Client: What is the most distinctive residue at this site?

Consultant: An aspartate, whose negative charge sits in a loop just past the end of a helix. The target is a peroxiredoxin from Saccharibacter sp. 17.LH.SD, and the binder is a nanobody.

Client: The target sequence is: MMASSPLFLTLADASWQRAHYGFVLATSALSLGRPTLLFAGGYSVHVFSHTMQGLEGALATEELLRKNVPSLHDLREAFFALDGRAIACETGMKMAGLTPQELVEGVRSGGMIRFLTEVEDHPILAL

The starting nanobody is: QVQLVESGGGSVQAGGSLRLSCAASGRTFSKFSMAWFRQAPGKERENVAVIAPSVDITYYAESVKGRFTISRDNAKNTVYLQMNSLKPEDTAVYYCAAARPGRRSVRTEGGMDYWGQGTQVTVSS

A model of the two together, with the target as the first chain:
């Protein structure tokens, strides 16, 4: 039986639904003991801003509560609590007009080369 | 500012079940990550389970997966540990712990801000 393998994820656009699913996947992997690194490229960098303003298609908080679905903010909090690691793409931040000061604590700025250096020969799941 | 009080410990035969409770006092319980740790005689304290502020996101130590379940009731400021299929090696003092919002490494002692006094669980052969 093999030890828990890492999960390497990328997000690439402003879709709230894709980001939400990506965090469901990431927090589930962390719950199973898999080290997880998430790279947010393009407008998906908004997932790491304090308000996540700039993501498109978000469901209202009241609707999520009524449907018993975790909010994206709650999933992000769980991600970091369980030692999820995050890189916000530098190019994506420039495109989105985000500065490093606007990112939540614990998010590194970096490019794809930094991400790929950490990934090494492991597979990447692109969402 | 947060006080944690464990209860529900006791003695049980192997194969039995116990449910631990941890009542929290203070504000903002719902925003804390909550955890159970245990310390067997002569061993270091180890993480057993973690529950993030969302009730659907949990972590379990490999030794208890499938047998133990952590849950929380934010209305009652209480976290639970349901322990089934207990084994003699589960004998330990069980501690409830809490981490403020924004804490990382909540699967480790260093990630916790508040600790309860512990409750003894003894599993006999």
């Amino acid at each position: 039986m093999m030890a828990s393998s890492p999960l390497f994820l990328t997000l690439a656009d402003a879709s709230w639904q894709r980001a939400h699913y990506g965090f469901v996947l990431a927090t589930s992997a962390l719950s199973l003991g898999r080290p997880t690194l998430l790279f947010a490229g393009g407008y998906s960098v908004h997932v790491f801003s304090h308000t996540m303003q700039g993501l498109e298609g978000a469901l209202a908080t009241e609707e999520l509560l009524r449907k018993n679905v975790p909010s994206l903010h709650d999933l992000r909090e769980a991600f970091f609590a369980l030692d999820g690691r995050a890189i916000a793409c530098e190019t994506g931040m420039k495109m989105a007009g985000l500065t490093p000061q606007e990112l939540v604590e614990g998010v590194r700025s970096g490019g794809m080369i930094r991400f790929l250096t950490e990934v090494e020969d492991h597979p990447i799941l692109a969402l | 500012q947060v006080q944690l009080v464990e209860s529900g410990g006791g003695s049980v035969q192997a194969g039995g079940s116990l449910r631990l409770s941890c009542a929290a006092s203070g504000r903002t319980f719902s925003k804390f990550s909550m955890a159970w740790f245990r310390q067997a005689p002569g061993k270091e304290r180890e993480n057993v389970a973690v529950i993030a502020p969302s009730v659907d996101i949990t972590y379990y130590a490999e030794s208890v997966k499938g047998r133990f379940t952590i849950s929380r009731d934010n209305a009652k400021n209480t976290v639970y540990l349901q322990m089934n299929s207990l084994k003699p090696e589960d004998t330990a003092v069980y501690y409830c712990a809490a981490a403020r919002p924004g804490r990382r490494s909540v699967r480790t002692e260093g990630g916790m801000d508040y600790w309860g006094q512990g409750t003894q669980v003894t599993v006999s052969s």

Where do they meet?

Consultant: Numbering each chain sequentially, the binder's CDR2 lies against target Thr27, Ser31 and Ala78, while CDR3 runs along target Phe80 through that aspartate, Asp83. All structures and outcomes here are model predictions, untested by experiment. Each variant is compared with the baseline, the best design so far.

Client: What does R103H do to affinity?

Consultant: It raises predicted affinity. In CDR3, Arg103 only grazes target Ala81. Histidine nestles against target Arg76, Phe80 and Val104, and its backbone hydrogen-bonds to target Glu77. Binder Ser105 gains a backbone bond with target Phe80, though binder Arg107 loses its salt bridge to target Asp83. A compact ring probably fits beside the target's arginine better than another long, positive chain. This becomes the baseline.

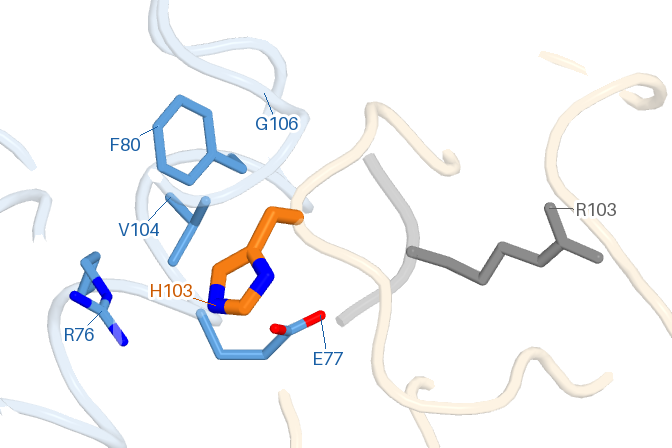
R103H near target Arg76, Glu77, Phe80 and Val104, with the old binder overlaid on the new pose: old side chain gray, new orange, target residues blue. The close-ups each come from a single predicted structure, whose polar contacts are dashed; the description keeps to bonds found in a majority of the models.

Client: What happens when the binder carries I57L and T108Y?

Consultant: Binding is predicted to improve. In CDR2, Leu57 keeps isoleucine's contact with target Thr27 and also reaches the hydrophobic target Leu82. In CDR3, Thr108 has no steady partner, whereas tyrosine rests against target Asp83 and hydrogen-bonds to it. Binder Arg107 regains its salt bridge but loses a bond to target Leu82's backbone. Either replacement could be responsible, and both enter the baseline.

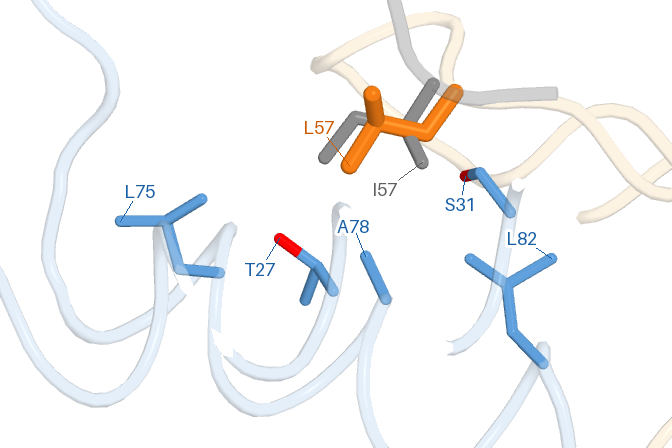
I57L with target Thr27, Ser31, Leu75, Ala78 and Leu82.

Client: I'm worried S33H with A52I might wreck binding. Should I be?

Consultant: No, the pair is predicted to enhance it. In CDR1, Ser33 just brushes target Ala81; histidine lies against it and hydrogen-bonds to target Glu77. In CDR2, Ile52 extends alanine's contact with target Ala78 to Leu82, and nearby binder Val55 settles onto target Leu75 and Ala78. The larger side chains plausibly fill spare room, though their contributions can't be separated. Both are carried forward.

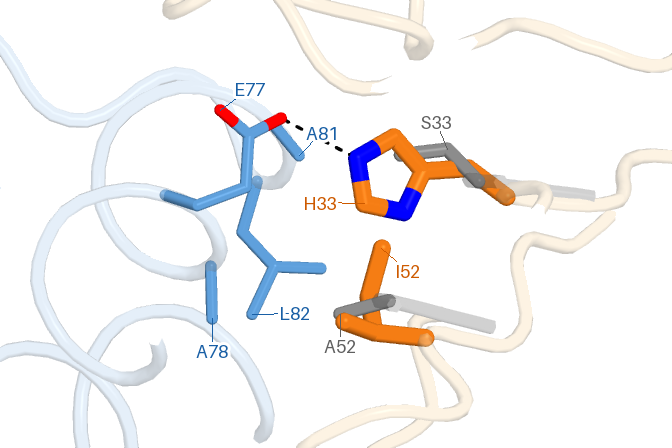
A52I and S33H with target Glu77, Ala78, Ala81 and Leu82.

Client: Would D56P be a gain or a loss?

Consultant: Neither, by prediction. This CDR2 position has no steady target contact as aspartate or proline. Binder Val55 loses some packing and Arg107 its salt bridge, while binder Val50 picks up target Leu82. The baseline stays.

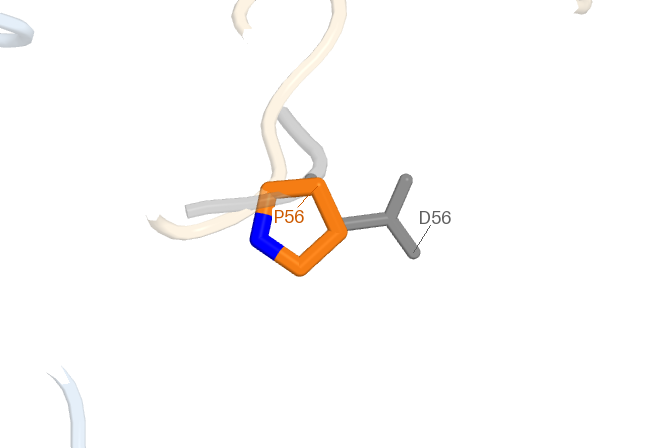
D56P, with no target residue close enough to draw.

Client: Does adding S54N alongside D56P make a weaker binder?

Consultant: Not weaker, just equivalent in the model. In CDR2, Asn54 touches target Asp74 as serine does, and Pro56 again has no partner. Binder Val55 slips off target Leu75 and Ala78 at no evident cost. Neither replacement is kept.

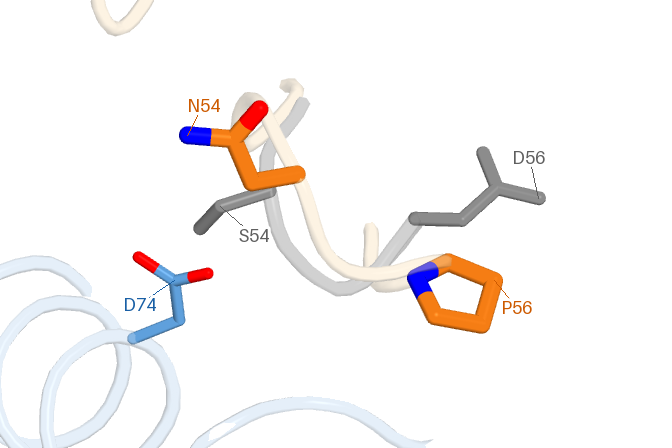
S54N and D56P with target Asp74.

Client: Could V106L cost the binder some grip?

Consultant: Yes, the predicted grip loosens. Either side chain at this CDR3 position touches target Ala81, and the backbone bond to it survives. But binder His33 loses target Ala81, Leu57 loses target Leu82, and Tyr59 loses target Gly33. Leucine's extra length may nudge the neighboring loops away, so valine stays.

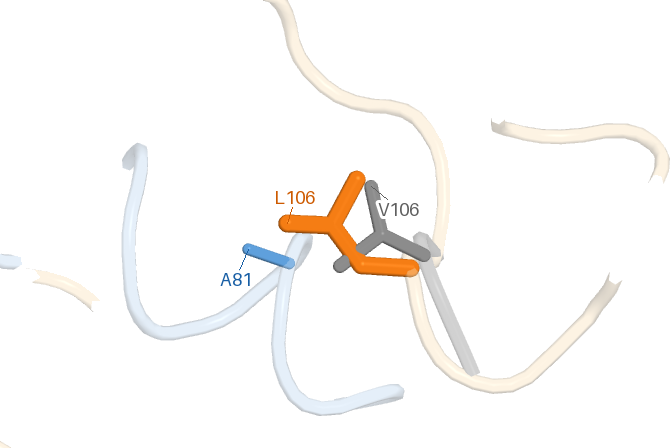
V106L with target Ala81.

Client: What do T28D and F32Y do to affinity?

Consultant: Nothing meaningful; computed affinity holds steady. Neither CDR1 position engages the target steadily, so the added charge and hydroxyl find no partner there. Binder Tyr59 lets go of target Gly33, and the baseline is unchanged.

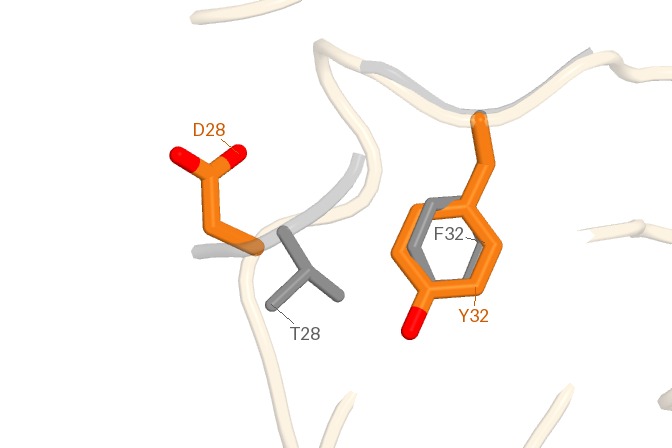
T28D and F32Y, with no target residue within drawing range.

Client: And what happens with F32Y alone?

Consultant: Predicted binding stays level. Neither ring makes lasting contact with the target, and the rest of the interface is undisturbed. The binder keeps Phe32.

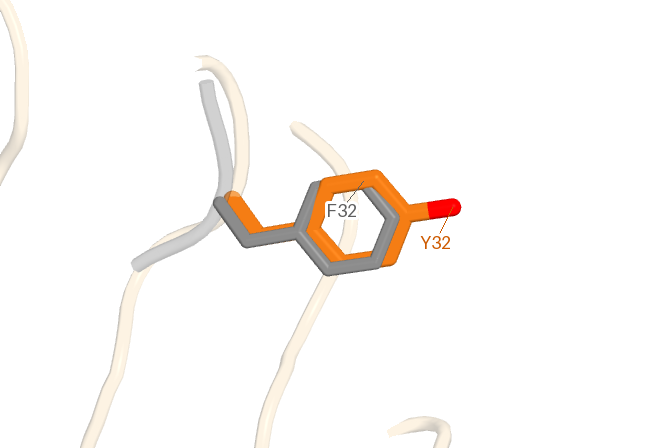
F32Y, with no target residue near enough to show.

Client: Should I worry about Y59S with S105A?

Consultant: Yes, binding is predicted to worsen greatly. In CDR2, Ser59 trades tyrosine's contact with target Gly33 for packing and a hydrogen bond at target Ser31, while binder Thr58 loses its own bond there. In CDR3, Ala105 bonds through its backbone to target Phe80 and Ala81, but lacks the hydroxyl that holds target Asp83. Binder Leu57 and Arg107 also lose interactions with target Leu82. The missing ring, the missing hydroxyl or both could be to blame; the variant is dropped.

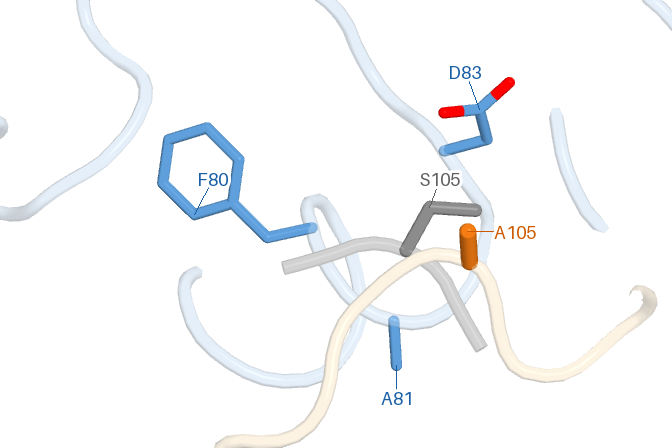
S105A with target Phe80, Ala81 and Asp83.

Client: Is G102I a gain or a loss?

Consultant: Neither is predicted. This CDR3 residue bonds to target Glu77 through its backbone, which isoleucine can do too. Binder Arg104 gains a salt bridge with target Glu105 as binder Arg107 loses its own. Glycine remains.

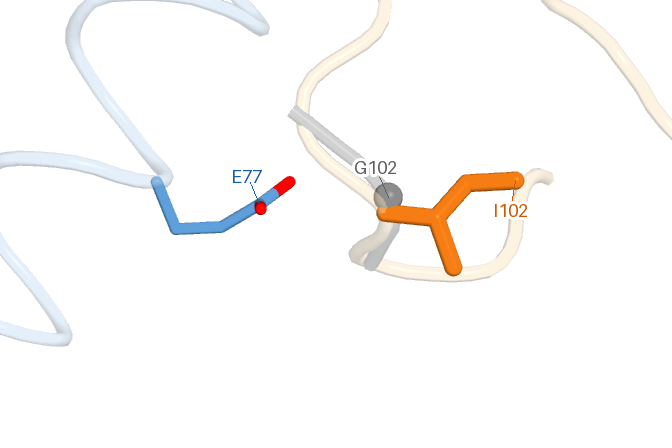
G102I with target Glu77.

Client: Would D56P with G110A weaken the binder?

Consultant: It is modelled as equivalent. Position 110 in CDR3, like 56, has no steady target contact before or after. Binder Val55 again sheds packing, here with target Asp74 and Ala78. The baseline holds.

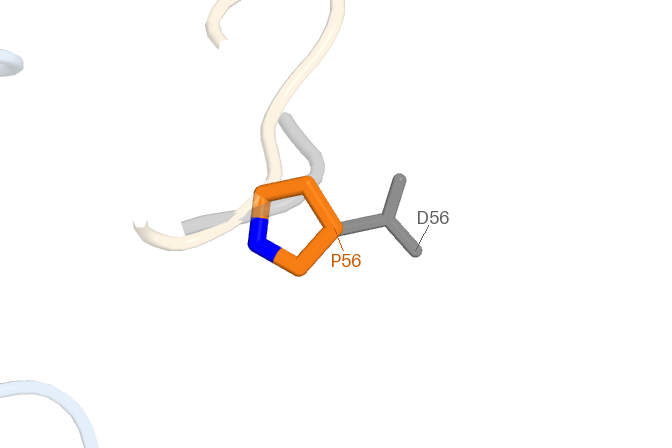
D56P, with no target residue in drawing range.

Client: Could V55L cost some grip?

Consultant: No, the predicted grip stays as before. In CDR2, Val55 covers target Asp74, Leu75 and Ala78; leucine meets target Pro70 instead, and binder Ser54 leaves target Asp74. This edge of the interface seems forgiving, but valine stays.

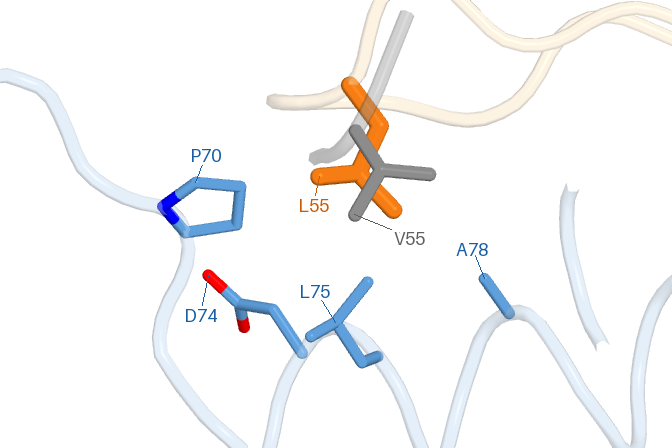
V55L with target Pro70, Asp74, Leu75 and Ala78.

Client: What does R107G do to affinity?

Consultant: It lowers predicted affinity. In CDR3, Arg107 lies along target Leu82 and Asp83, hydrogen-bonding to the leucine's backbone and pairing with the aspartate's charge. Glycine gives all that up and merely skims target Ala81. The lost side chain likely explains the decline, and arginine is retained.

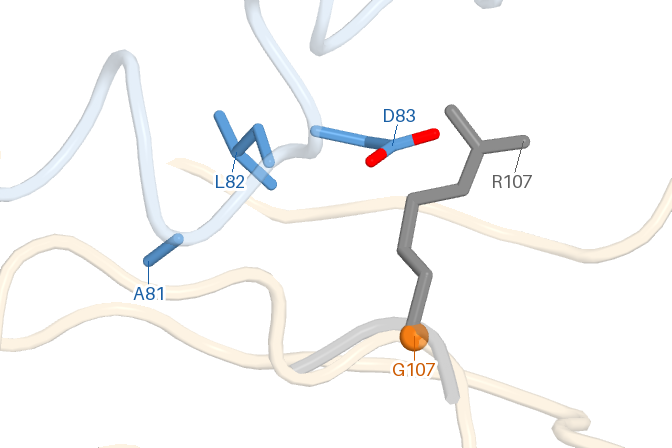
R107G with target Ala81, Leu82 and Asp83.

Client: What happens with Y59W and H103F?

Consultant: Binding is expected to stay level. Binder Trp59 exchanges tyrosine's contact with target Gly33 for glancing touches around it. Binder Phe103 keeps target Phe80 and Val104 and adds Glu105, but loses histidine's hydrogen bonds to target Arg76 and Glu77. Binder Ser105 also loses its backbone bond with target Phe80. Keeping rings at both positions may preserve enough packing to compensate. The baseline stands.

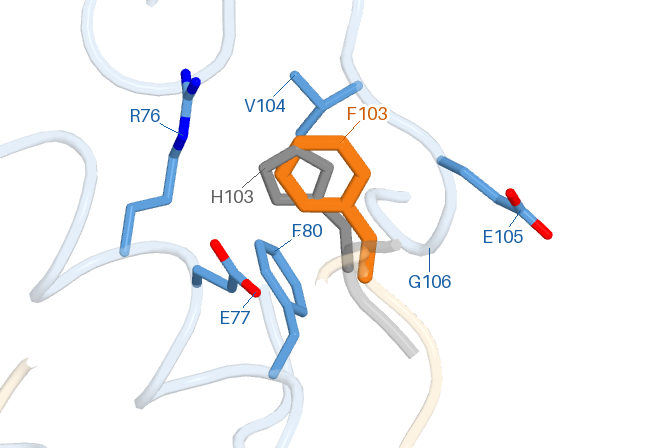
H103F with target Arg76, Glu77, Phe80, Val104 and Glu105.

Client: Might R107S with Y108V wreck binding?

Consultant: Yes, it is predicted to be far worse. Binder Ser107 still hydrogen-bonds to target Asp83, but loses the salt bridge and target Leu82. Binder Val108 has no steady contact where tyrosine holds the aspartate. Binder His33, Leu57 and Tyr59 lose packing too. Shortening both CDR3 side chains probably unsettles the wider interface, and neither replacement is kept.

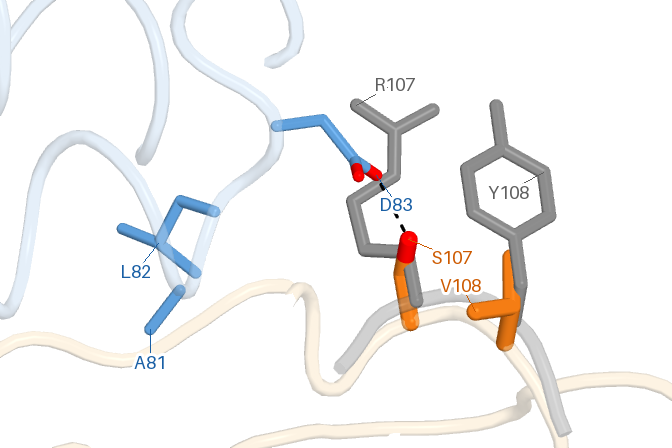
R107S and Y108V with target Ala81, Leu82 and Asp83.

Client: Would H103M with R104W be a gain or a loss?

Consultant: A large predicted loss. Binder Met103 touches target Glu77, Phe80 and Val104 without histidine's hydrogen bonds, and binder Ser105's backbone bond to target Phe80 goes. Next door in CDR3, Trp104 only brushes the target, as arginine does. The phenylalanine variant tolerates losing those same bonds, so the contacts don't explain a drop this large. The pair is set aside.

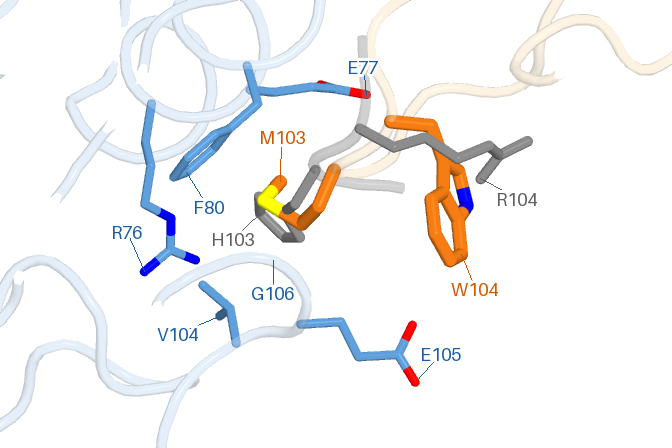
H103M and R104W with target Arg76, Glu77, Phe80, Val104 and Glu105.

Client: Do S54T and R107K make a weaker binder?

Consultant: No, an equivalent one by prediction. Binder Thr54 touches target Asp74 like serine. Binder Lys107 still lies along target Leu82 and Asp83, without arginine's hydrogen bond or salt bridge. Set beside glycine and serine, this suggests a long, positive side chain matters more than those particular bonds. The baseline stays.

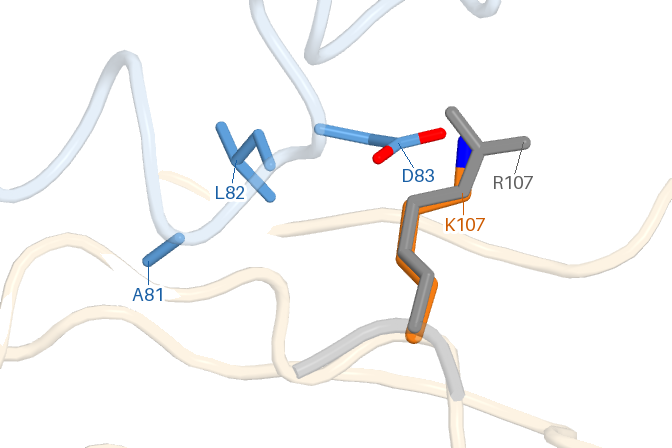
R107K with target Ala81, Leu82 and Asp83.

Client: Could P101Y with H103V cost some grip?

Consultant: Yes, the modelled grip loosens. In CDR3, Tyr101 touches target Glu77 as proline does. Binder Val103 reaches target Phe80, Val104 and Glu105 but loses Arg76 and Glu77. Binder Leu57, Ser105 and Arg107 each give up an interaction too. Losing the ring at 103, or proline's rigidity, may be responsible. The variant isn't kept.

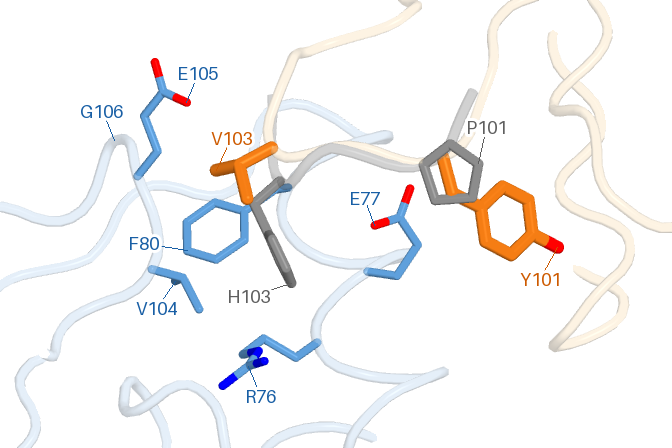
H103V and P101Y with target Arg76, Glu77, Phe80, Val104 and Glu105.

Client: Which design is best overall?

Consultant: The one carrying S33H, A52I, I57L, R103H and T108Y. It is predicted to bind far better than the start, with a confidently modelled interface.

Its sequence is: QVQLVESGGGSVQAGGSLRLSCAASGRTFSKFHMAWFRQAPGKERENVAVIIPSVDLTYYAESVKGRFTISRDNAKNTVYLQMNSLKPEDTAVYYCAAARPGHRSVRYEGGMDYWGQGTQVTVSS

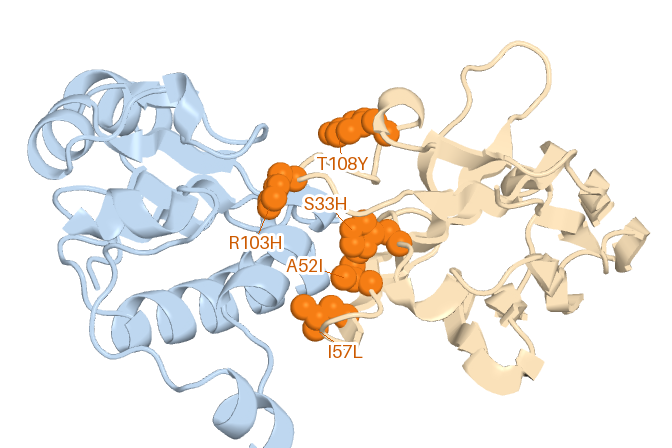
The whole final complex, target pale blue and binder pale orange, with side chains that differ from the start as orange spheres.

Client: So what does this target want from a binder?

Consultant: The predictions favor surrounding target Asp83 with hydrogen-bond donors at binder Ser105 and Tyr108, plus a long, positive residue at 107. They favor a ring at binder 103 against target Phe80 and Val104; histidine is the only replacement there tested alone. Binder His33 supplies a hydrogen bond to target Glu77, while hydrophobic Ile52 and Leu57 cover target Ala78 and Leu82. Binder Val106 suits the spot over target Ala81, and an aromatic residue seems safest at binder 59.

The replacements tried at binder 28, 32, 54, 55, 56, 102 and 110 make little predicted difference. The models argue against leucine at 106, against stripping away the side chains that meet target Asp83, and, less certainly because those replacements come in pairs, against giving up the rings at 59 and 103.